Student: The target is translation initiation factor IF-1: MPKNDEIAVEGTVTEALPNAMFKVKIDEQHEVLAILSGRIRMNFVRIVPGDKVRVVLSPYDLTRGRITWRVKG

The starting antibody Fv, numbered sequentially along each chain, is: VH: QVQLVQSGAEVKKPGASVKVSCKAFGYTSTPYFMHWVRQAPGQGLEWVGWILSIKGNTNYAQKFQGRVTMTRDTSISTAYMELSRLRSDDTAVYYCARRESGRTGLDIWGQGTMVTVSS VL: DIQMTQSPSSVSASVGDRVTIACRASESVSNYLNWYQQRPGKAPQLLIYAASNLQSGVPSRFSGSGSGTDFTLTINSLQPEDFATYYCQQAYSLRLTFGGGTKLEIK

Predicted complex (target, then binder):
């Protein structure tokens, strides 16, 4: 996957799930399932419902992504 | 099953703009790319760009940068492609197309919209 | 962008023949290579995705092979409905590109 093809969106975490997975609401009609990136885990960043996050979507499955950044709200 | 239905044929003069619509029938709650692909008479397929169903992110082929604008209206499940400063070599059939999740190919195509640019 | 070169540009063949069509990418596209069939006056239809997987409803006489930069579409025992134009297309990049097409004509 070419690096310049990354699809990054902003959303709000709505639910924390088992295995460091999260539901992230992107807009009123769309929600994606995201995992923590290795960088987030390496820095021990805690993600909780209500957090605004940056999610990089899988270009092969837009319903899934990785949380790469927590956005200060 | 999702179906894509496009707006009707258009005849334009050089220098004008055209806006083609692509309405999706069939419910989907998941994000998708809507691609636009054109084909001049007797020629091959040429990718124009895509618009992401969420947030409206776009990506355009280099030759169309500055002349194409892709938009969407989620309330009516419709994507649009507008091409400005038309010239005769923009004469083509314009297709919208998308893929189902879990596939790498474009398996859902609109019927095409013929745009003719003539003086 | 990734350039796709398709050969031949046209081929004449008879019903029952075996036909192969080649597609080359300017850089590796892994297995993210699709093939489409387009009949005159119709939208393209997906035949093969991810280099070798047949789309639902596609007859088994169609097959795809290859990875990286070199790909082949094969039609075994050509049928009358197979006379059409065929396109390869890479989906490794979200900036999609198509081969120039191969027109398959009846001899």
């Amino acid at each position: 996957m070419p690096k310049n093809d990354e699809i990054a969106v902003e959303g709000t975490v709505t639910e924390a799930l088992p295995n460091a997975m999260f539901k992230v609401k992107i807009d009123e009609q769309h929600e994606v399932l995201a995992i923590l990136s290795g960088r987030i885990r390496m820095n021990f960043v805690r993600i909780v419902p209500g957090d605004k996050v940056r999610v990089v979507l899988s270009p092969y499955d837009l319903t899934r992504g990785r949380i790469t950044w927590r956005v200060k709200g | 099953q999702v179906q894509l239905v496009q707006s009707g044929a258009e005849v334009k003069k050089p220098g004008a703009s055209v806006k083609v619509s692509c309405k999706a029938f069939g419910y989907t709650s998941t994000p998708y790319f809507m691609h636009w692909v054109r084909q001049a008479p007797g020629q091959g397929l040429e990718w124009v760009g895509w618009i992401l169903s969420i947030k409206g992110n776009t990506n355009y082929a280099q030759k169309f940068q500055g002349r194409v604008t892709m938009t969407r209206d989620t309330s009516i499940s419709t994507a649009y492609m507008e091409l400005s400063r038309l010239r005769s070599d923009d004469t083509a059939v314009y297709y919208c197309a998308r893929r189902e999740s879990g596939r790498t190919g474009l398996d859902i195509w609109g019927q095409g919209t013929m745009v003719t640019v003539s003086s | 962008d990734i350039q796709m070169t398709q050969s031949p540009s046209s081929v004449s063949a008879s019903v029952g023949d075996r036909v192969t069509i080649a597609c080359r990418a300017s850089e590796s596209v892994s297995n993210y290579l699709n093939w489409y069939q387009q009949r005159p006056g119709k939208a393209p239809q997906l035949l093969i995705y991810a280099a070798s997987n047949l789309q639902s409803g596609v007859p088994s006489r169609f097959s795809g092979s290859g990875s990286g930069t070199d790909f082949t579409l094969t039609i075994n025992s050509l049928q009358p409905e197979d006379f059409a134009t065929y396109y390869c297309q890479q989906a490794y990049s979200l900036r999609l590109t198509f081969g120039g097409g191969t027109k398959l004509e009846i001899k």

Tutor: Every structure and outcome here is a computational prediction, with no assay behind it.

Student: I'm deciding whether to order heavy-chain Y32R, where the tyrosine grazes target Leu62. Is predicted binding better or worse?

Tutor: Worse, so the starting design remains the parent. No reliable pose emerges, but a charge may be unwelcome beside that leucine.

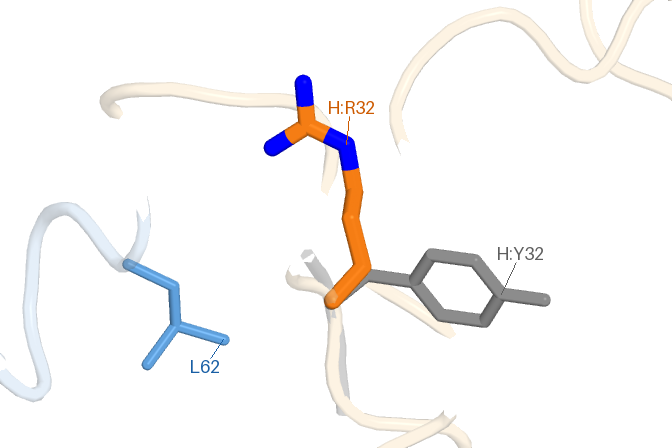
Heavy-chain Y32R overlaid on the parent's pose near target Leu62, with the old side chain gray, the new one orange and the target blue. The close-ups each come from a single predicted structure, whose polar contacts are dashed; some don't hold up in repeat predictions, and the text doesn't count them.

Student: Light-chain Tyr92 packs against target Met1 and Pro2, hydrogen-bonds to Met1's backbone, and bonds through its own backbone to target Tyr60. Does Y92F hurt?

Tutor: No, predicted binding is essentially unchanged, and the parent stays. Phenylalanine keeps Pro2 and Tyr60 but loses Met1, while other contacts come and go. The hydroxyl looks dispensable.

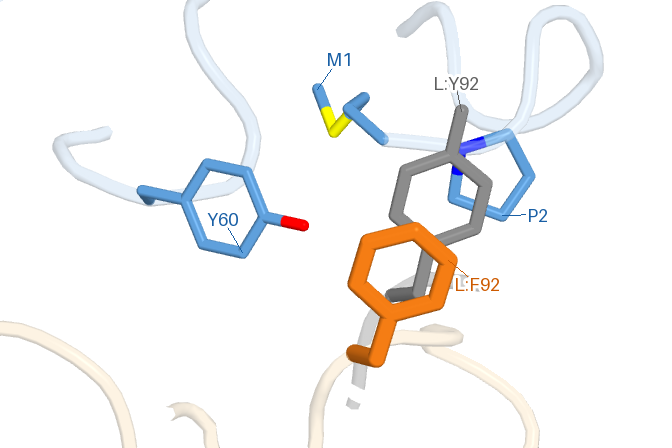
Light-chain Y92F with target Met1, Pro2 and Tyr60.

Student: Tell me whether heavy-chain S29L with light-chain L94H matters. The serine skims target Gln29 and His30. The leucine lies against target Asp5, Ile7 and Pro59, its backbone bonding to Asp5.

Tutor: It seems to: predicted binding weakens, with no dependable pose. Polar histidine may suit Ile7 and Pro59 poorly, though either substitution could be responsible.

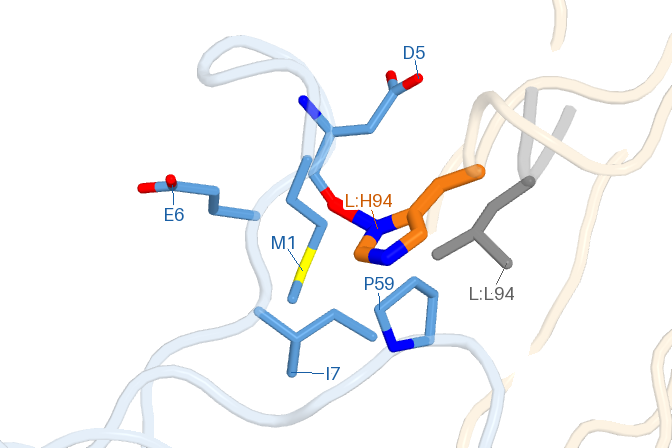
Light-chain L94H with target Asp5, Ile7 and Pro59.

Student: Is heavy-chain R99Y plus G102V better or worse than the parent? Both original residues brush target Tyr60, and the arginine also brushes target Pro59.

Tutor: Worse; predicted binding drops. The placement is uncertain, so I can only suggest that this loop needs the arginine's reach or the glycine's flexibility.

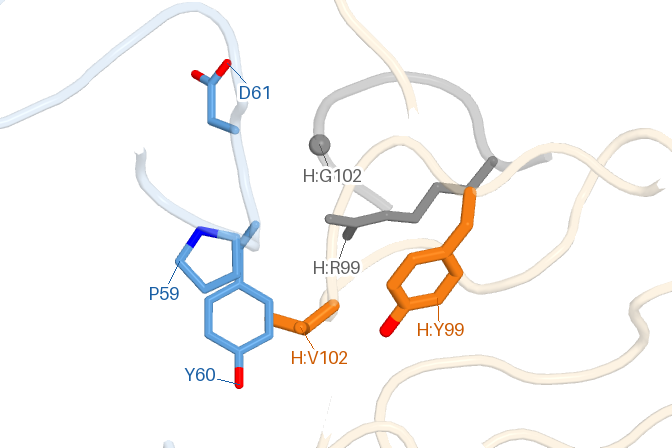
Heavy-chain R99Y and G102V overlaid on the parent's pose near target Pro59, Tyr60 and Asp61.

Student: Do heavy-chain I54H and T104F with light-chain S93M hurt? The isoleucine rests against target Ile26 and His30, the threonine grazes target Tyr60, and the serine hydrogen-bonds to target Asp5.

Tutor: Yes, modelled binding suffers, and no trustworthy pose results. Making a hydrophobic contact polar or removing the serine's hydroxyl could each be costly.

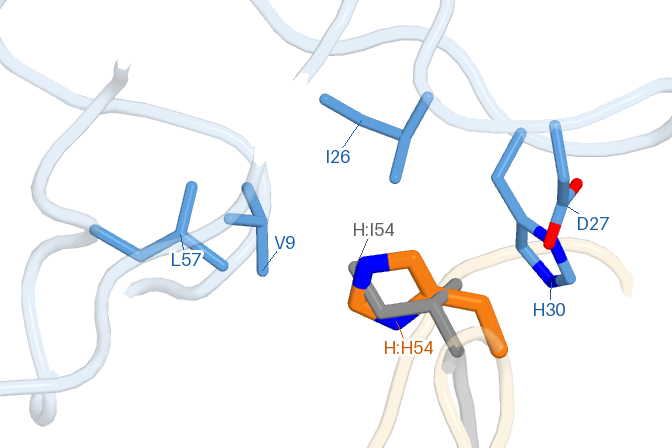
Heavy-chain I54H overlaid on the parent's pose near target Val9, Ile26 and His30.

Student: Do heavy-chain Y32G and G102A have an effect? The tyrosine only just reaches target Leu62, and the glycine target Tyr60.

Tutor: They seem to: computed binding weakens, without a settled pose. Such faint contacts don't explain it; altered loop shapes might.

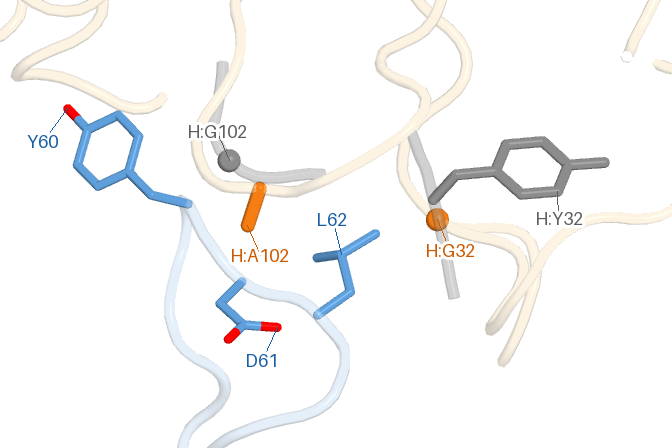
Heavy-chain Y32G and G102A with target Tyr60, Asp61 and Leu62.

Student: How does heavy-chain P31T with light-chain Y92W compare? The proline meets target His30 and Leu62, and the tyrosine contacts target Met1, Pro2 and Tyr60.

Tutor: Predicted binding is about the same, so neither is kept. Threonine retains only His30, while tryptophan covers Met1 and Pro2 without the hydrogen bonds. Gains elsewhere may compensate: heavy-chain Thr30 bonds to target His30, and heavy-chain Thr104 meets target Tyr60.

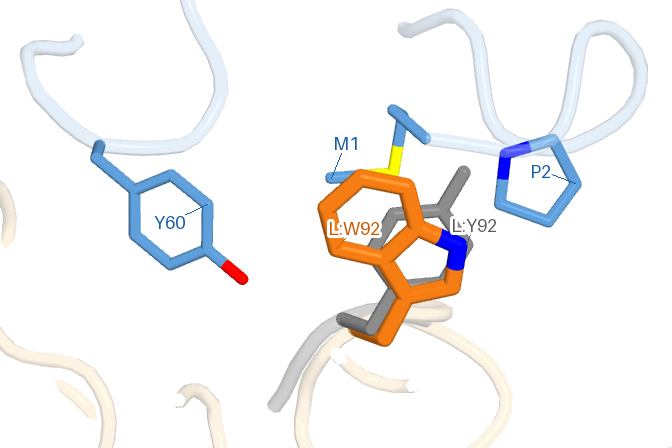
Light-chain Y92W with target Met1, Pro2 and Tyr60.

Student: Does heavy-chain S101R with light-chain Y32R and L94M hurt? The serine skims target Asp61, the tyrosine leans on target Tyr60, and the leucine contacts target Asp5, Ile7 and Pro59.

Tutor: No, it helps predicted binding, and all three enter the new parent. Light-chain Arg32 still meets Tyr60. Methionine keeps Asp5 and Pro59 but releases Ile7, and heavy-chain Phe33 gains Pro59. Heavy-chain Arg101 has no stable contact. Added positive charge may suit this acidic site, or methionine may fit more easily, but this round can't separate them.

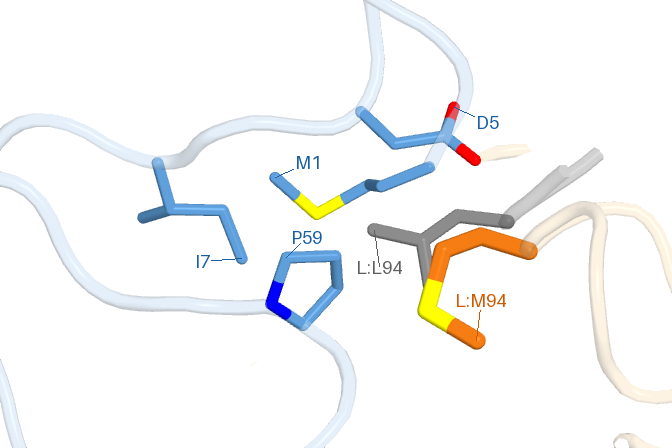
Light-chain L94M with target Asp5, Ile7 and Pro59.

Student: Heavy-chain Ser29 now shares a backbone-to-backbone hydrogen bond with target Glu31. Tell me whether S29L alone matters.

Tutor: It seems to: modelled binding weakens. Leucine makes no lasting contact, and heavy-chain Thr30, Pro31 and Phe33 each lose some packing, despite new contacts elsewhere. The larger side chain probably shifts the loop.

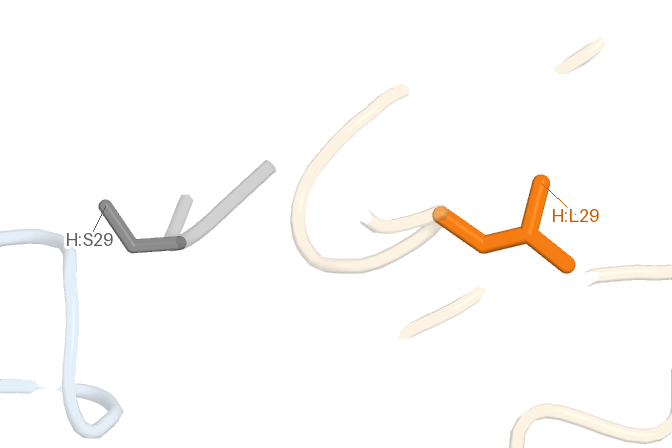
Heavy-chain S29L, with the parent overlaid on the variant's pose.

Student: Is heavy-chain S53N with light-chain R32E and Y92N better or worse? The serine brushes target His30, the arginine rests on target Tyr60, and the tyrosine contacts target Met1, Pro2 and Tyr60.

Tutor: Worse; predicted binding drops. Heavy-chain Asn53 gains a hydrogen bond to His30, and light-chain Glu32 still meets Tyr60. Light-chain Asn92 keeps its backbone bond to Tyr60 but loses Met1 and Pro2. Giving up the aromatic ring, or bringing negative charge to an acidic site, may outweigh the new bond.

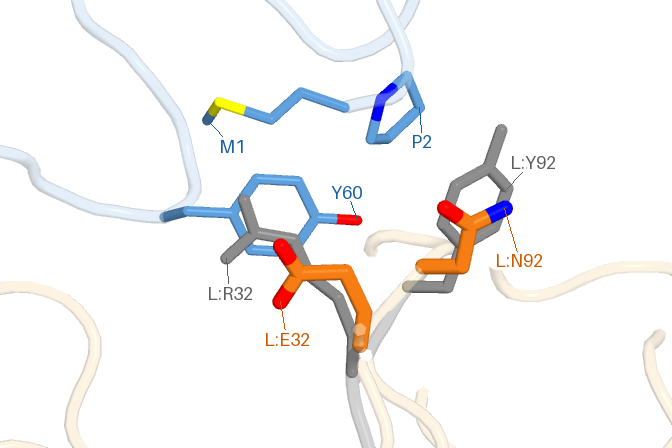
Light-chain Y92N and R32E with target Met1, Pro2 and Tyr60.

Student: Heavy-chain Leu52 sits against target Ile7. Does L52Y hurt?

Tutor: Yes, predicted binding drops sharply, leaving no credible pose. Tyrosine is probably too bulky for this hydrophobic spot.

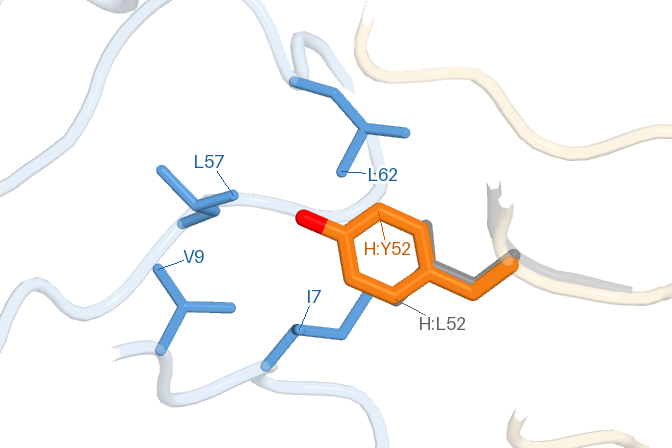
Heavy-chain L52Y overlaid on the parent's pose near target Ile7, Val9, Leu57 and Leu62.

Student: Tell me whether heavy-chain F33Y with light-chain M94L has an effect. The phenylalanine spans target Ile7, Pro59 and Leu62. The methionine lies against target Asp5 and Pro59, its backbone bonding to Asp5.

Tutor: It seems to: computed binding weakens greatly, and the placement becomes unreliable. The added hydroxyl may crowd a nonpolar patch that offers it no partner, though the return to leucine could also contribute.

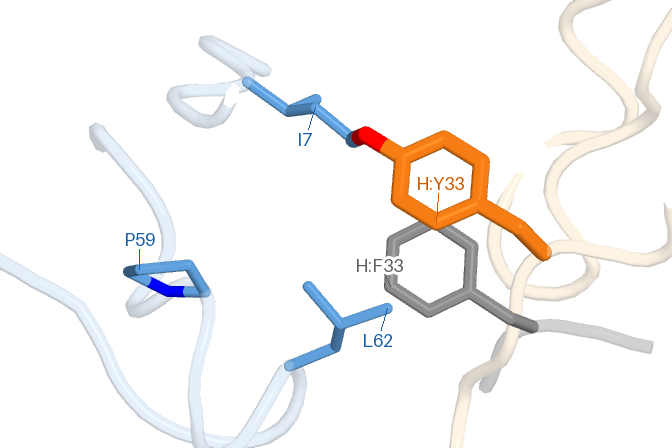
Heavy-chain F33Y with target Ile7, Pro59 and Leu62.

Student: I'm considering heavy-chain R103K, where the arginine only skims target Tyr60 and Asp61. Is it better or worse than the parent?

Tutor: Better; predicted binding improves, and the substitution is carried forward. Lysine itself holds no persistent contact. However, heavy-chain Asn57 gains a hydrogen bond to the backbone of target Ala8, and heavy-chain Arg101 now packs against target Thr63 and bonds to it. The benefit looks indirect: a slimmer side chain of the same charge may let the loop settle differently.

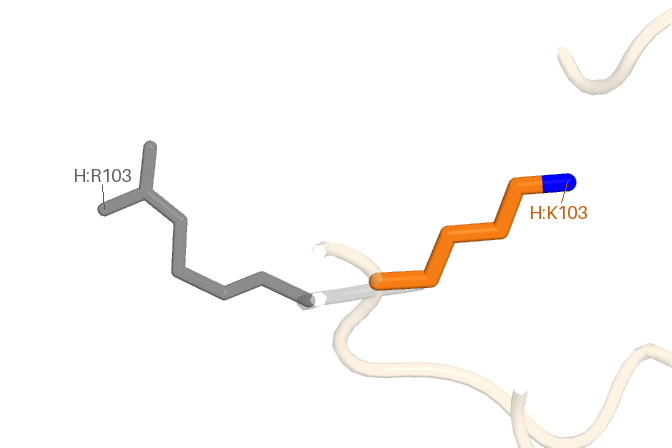
Heavy-chain R103K, with the previous parent overlaid on the variant's pose.

Student: Does heavy-chain R101S with light-chain M94L hurt? The arginine forms a salt bridge with target Asp61 as well as contacting target Thr63, and the methionine meets target Asp5 and Pro59.

Tutor: Yes, modelled binding suffers badly. Serine manages only a hydrogen bond to Asp61, while leucine keeps both of methionine's partners. Heavy-chain Phe33 also loses target Pro59, and heavy-chain Asn57 loses target Ala8. The missing salt bridge is a plausible cause, but the two substitutions aren't separated here.

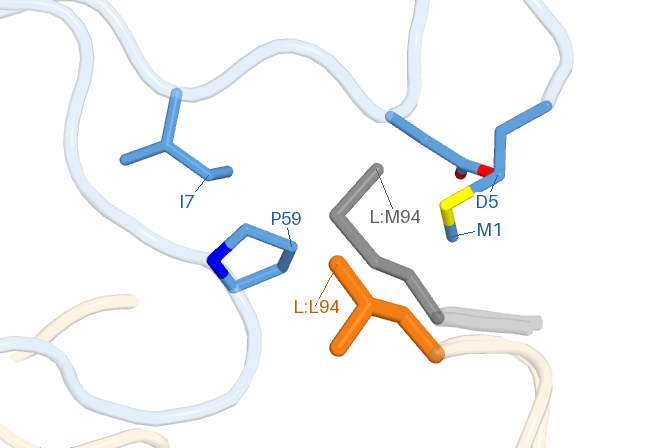
Light-chain M94L with target Asp5, Ile7 and Pro59.

Student: Does heavy-chain F33L with light-chain R32Y make a difference? The phenylalanine covers target Ile7, Pro59 and Leu62, and the arginine leans on target Tyr60.

Tutor: It seems to: predicted binding improves, and both join the parent. Leucine keeps only Ile7, and the restored tyrosine meets Tyr60. Heavy-chain Arg99 and Thr104 now pack against Tyr60 too, while target Thr63 trades heavy-chain Thr30 and Arg101 for heavy-chain Pro31. A smaller hydrophobic residue may let the loops close around Tyr60, or tyrosine may be the better partner for that ring.

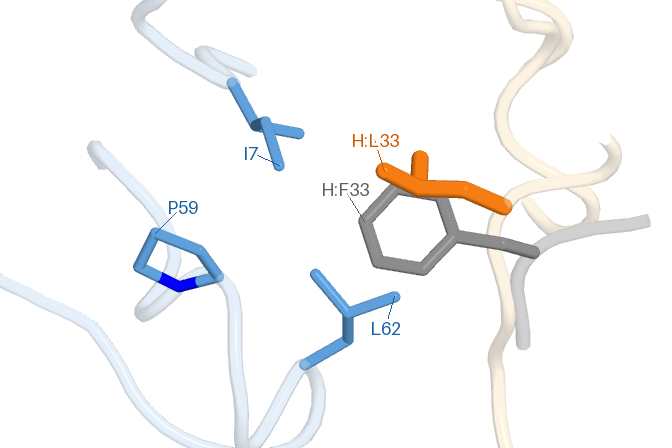
Heavy-chain F33L with target Ile7, Pro59 and Leu62.

Student: How do heavy-chain W50M and K55I with light-chain R95S compare with that parent? The tryptophan rests on target Ile7. The lysine lies along target Val9 and Ile26, bonding to Ile26's backbone, and the arginine meets target Asn4.

Tutor: Far worse; computed binding drops steeply, with no convincing pose. Isoleucine can't supply lysine's side-chain hydrogen bond, and the other two replacements offer less surface for packing. Any of these losses could matter.

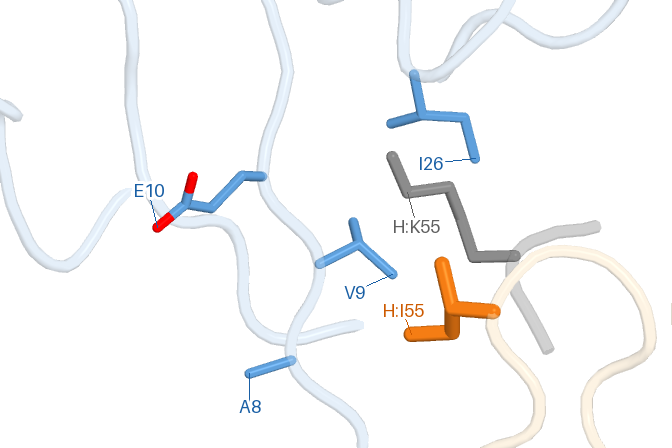
Heavy-chain K55I with target Ala8, Val9, Glu10 and Ile26.

Student: Do heavy-chain P31E, Y32G and L52I hurt? The proline contacts target Leu62 and Thr63, the tyrosine grazes Leu62, and the leucine sits against target Ile7 and Leu62.

Tutor: Yes, predicted binding is much weaker, and the pose is too uncertain to read. All three positions border Leu62, so an added charge, a lost ring and a shifted branch might each disturb the packing around it.

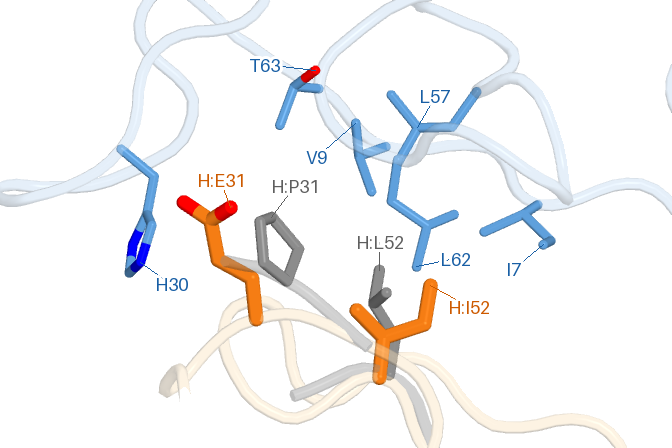
Heavy-chain P31E and L52I overlaid on the parent's pose near target Ile7, His30, Leu62 and Thr63.

Student: Tell me whether heavy-chain I54A with light-chain M94L and R95T matters. The isoleucine touches target Ile26 and His30, the methionine now meets target Pro59 and Tyr60, and the arginine rests on target Asn4.

Tutor: It seems to: modelled binding weakens, so the parent stays. Alanine keeps both partners, though it has less surface to offer. Leucine shifts to target Asp5, Glu6 and Ile7, with a backbone bond to Asp5, and threonine finds no consistent partner. Thinner packing at these positions may outweigh the contacts gained in the heavy-chain loops.

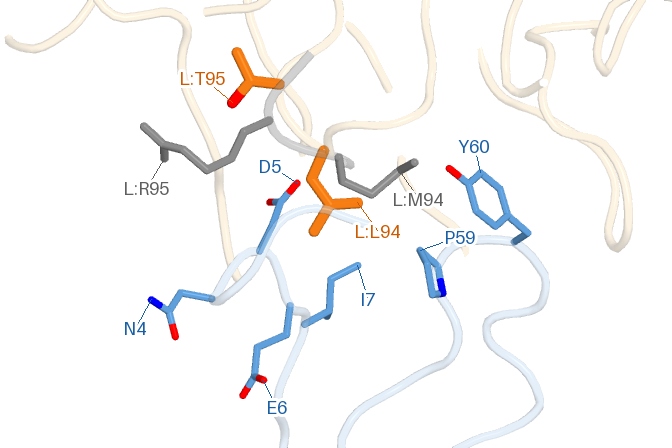
Light-chain M94L and R95T with target Asn4, Asp5, Ile7, Pro59 and Tyr60.

Student: Which design is best overall?

Tutor: The one carrying heavy-chain F33L, S101R and R103K with light-chain L94M, light-chain Tyr32 being back as it began. Its predicted binding is far better than the starting design's, and its modelled interface is moderately confident. Its sequence is: VH: QVQLVQSGAEVKKPGASVKVSCKAFGYTSTPYLMHWVRQAPGQGLEWVGWILSIKGNTNYAQKFQGRVTMTRDTSISTAYMELSRLRSDDTAVYYCARRERGKTGLDIWGQGTMVTVSS VL: DIQMTQSPSSVSASVGDRVTIACRASESVSNYLNWYQQRPGKAPQLLIYAASNLQSGVPSRFSGSGSGTDFTLTINSLQPEDFATYYCQQAYSMRLTFGGGTKLEIK

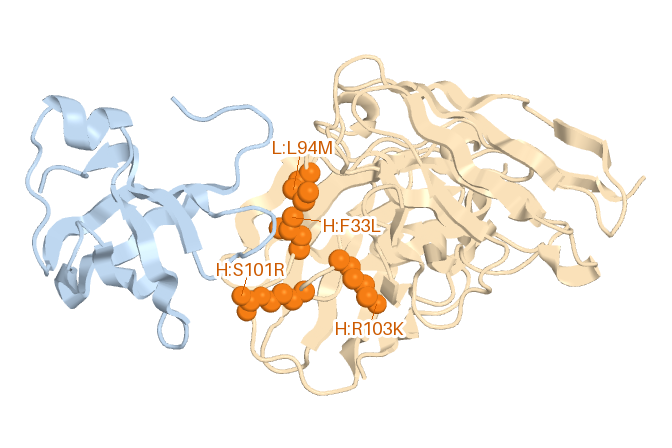
The whole final complex, with the target pale blue, the binder pale orange and the side chains that differ from the start as orange spheres.

Student: What does this target want from a binder?

Tutor: The predictions favor well-fitted hydrophobic side chains over the target's strands: heavy-chain Leu33, Trp50 and Leu52 on target Ile7, and heavy-chain Ile54 on target Ile26 and His30. Beside them, heavy-chain Lys55 supplies both packing and a hydrogen bond.

Along the target loop from Pro59 to Thr63, they favor surrounding Tyr60 with heavy-chain Arg99 and Thr104 and light-chain Tyr32 and Met94, while positively charged heavy-chain Arg101 pairs with target Asp61. Lysine is preferred to arginine at heavy-chain 103. Every variant returning light-chain 94 to leucine fares worse, though always alongside other substitutions. Light-chain 92 appears to tolerate different aromatic rings.

The clearest things to avoid, by these predictions, are tyrosine at heavy-chain 52, leucine at heavy-chain 29 and arginine at heavy-chain 32. With less certainty, since the evidence comes from combined substitutions, they also disfavor adding acidic residues, putting polar groups into the hydrophobic contacts and replacing heavy-chain Gly102.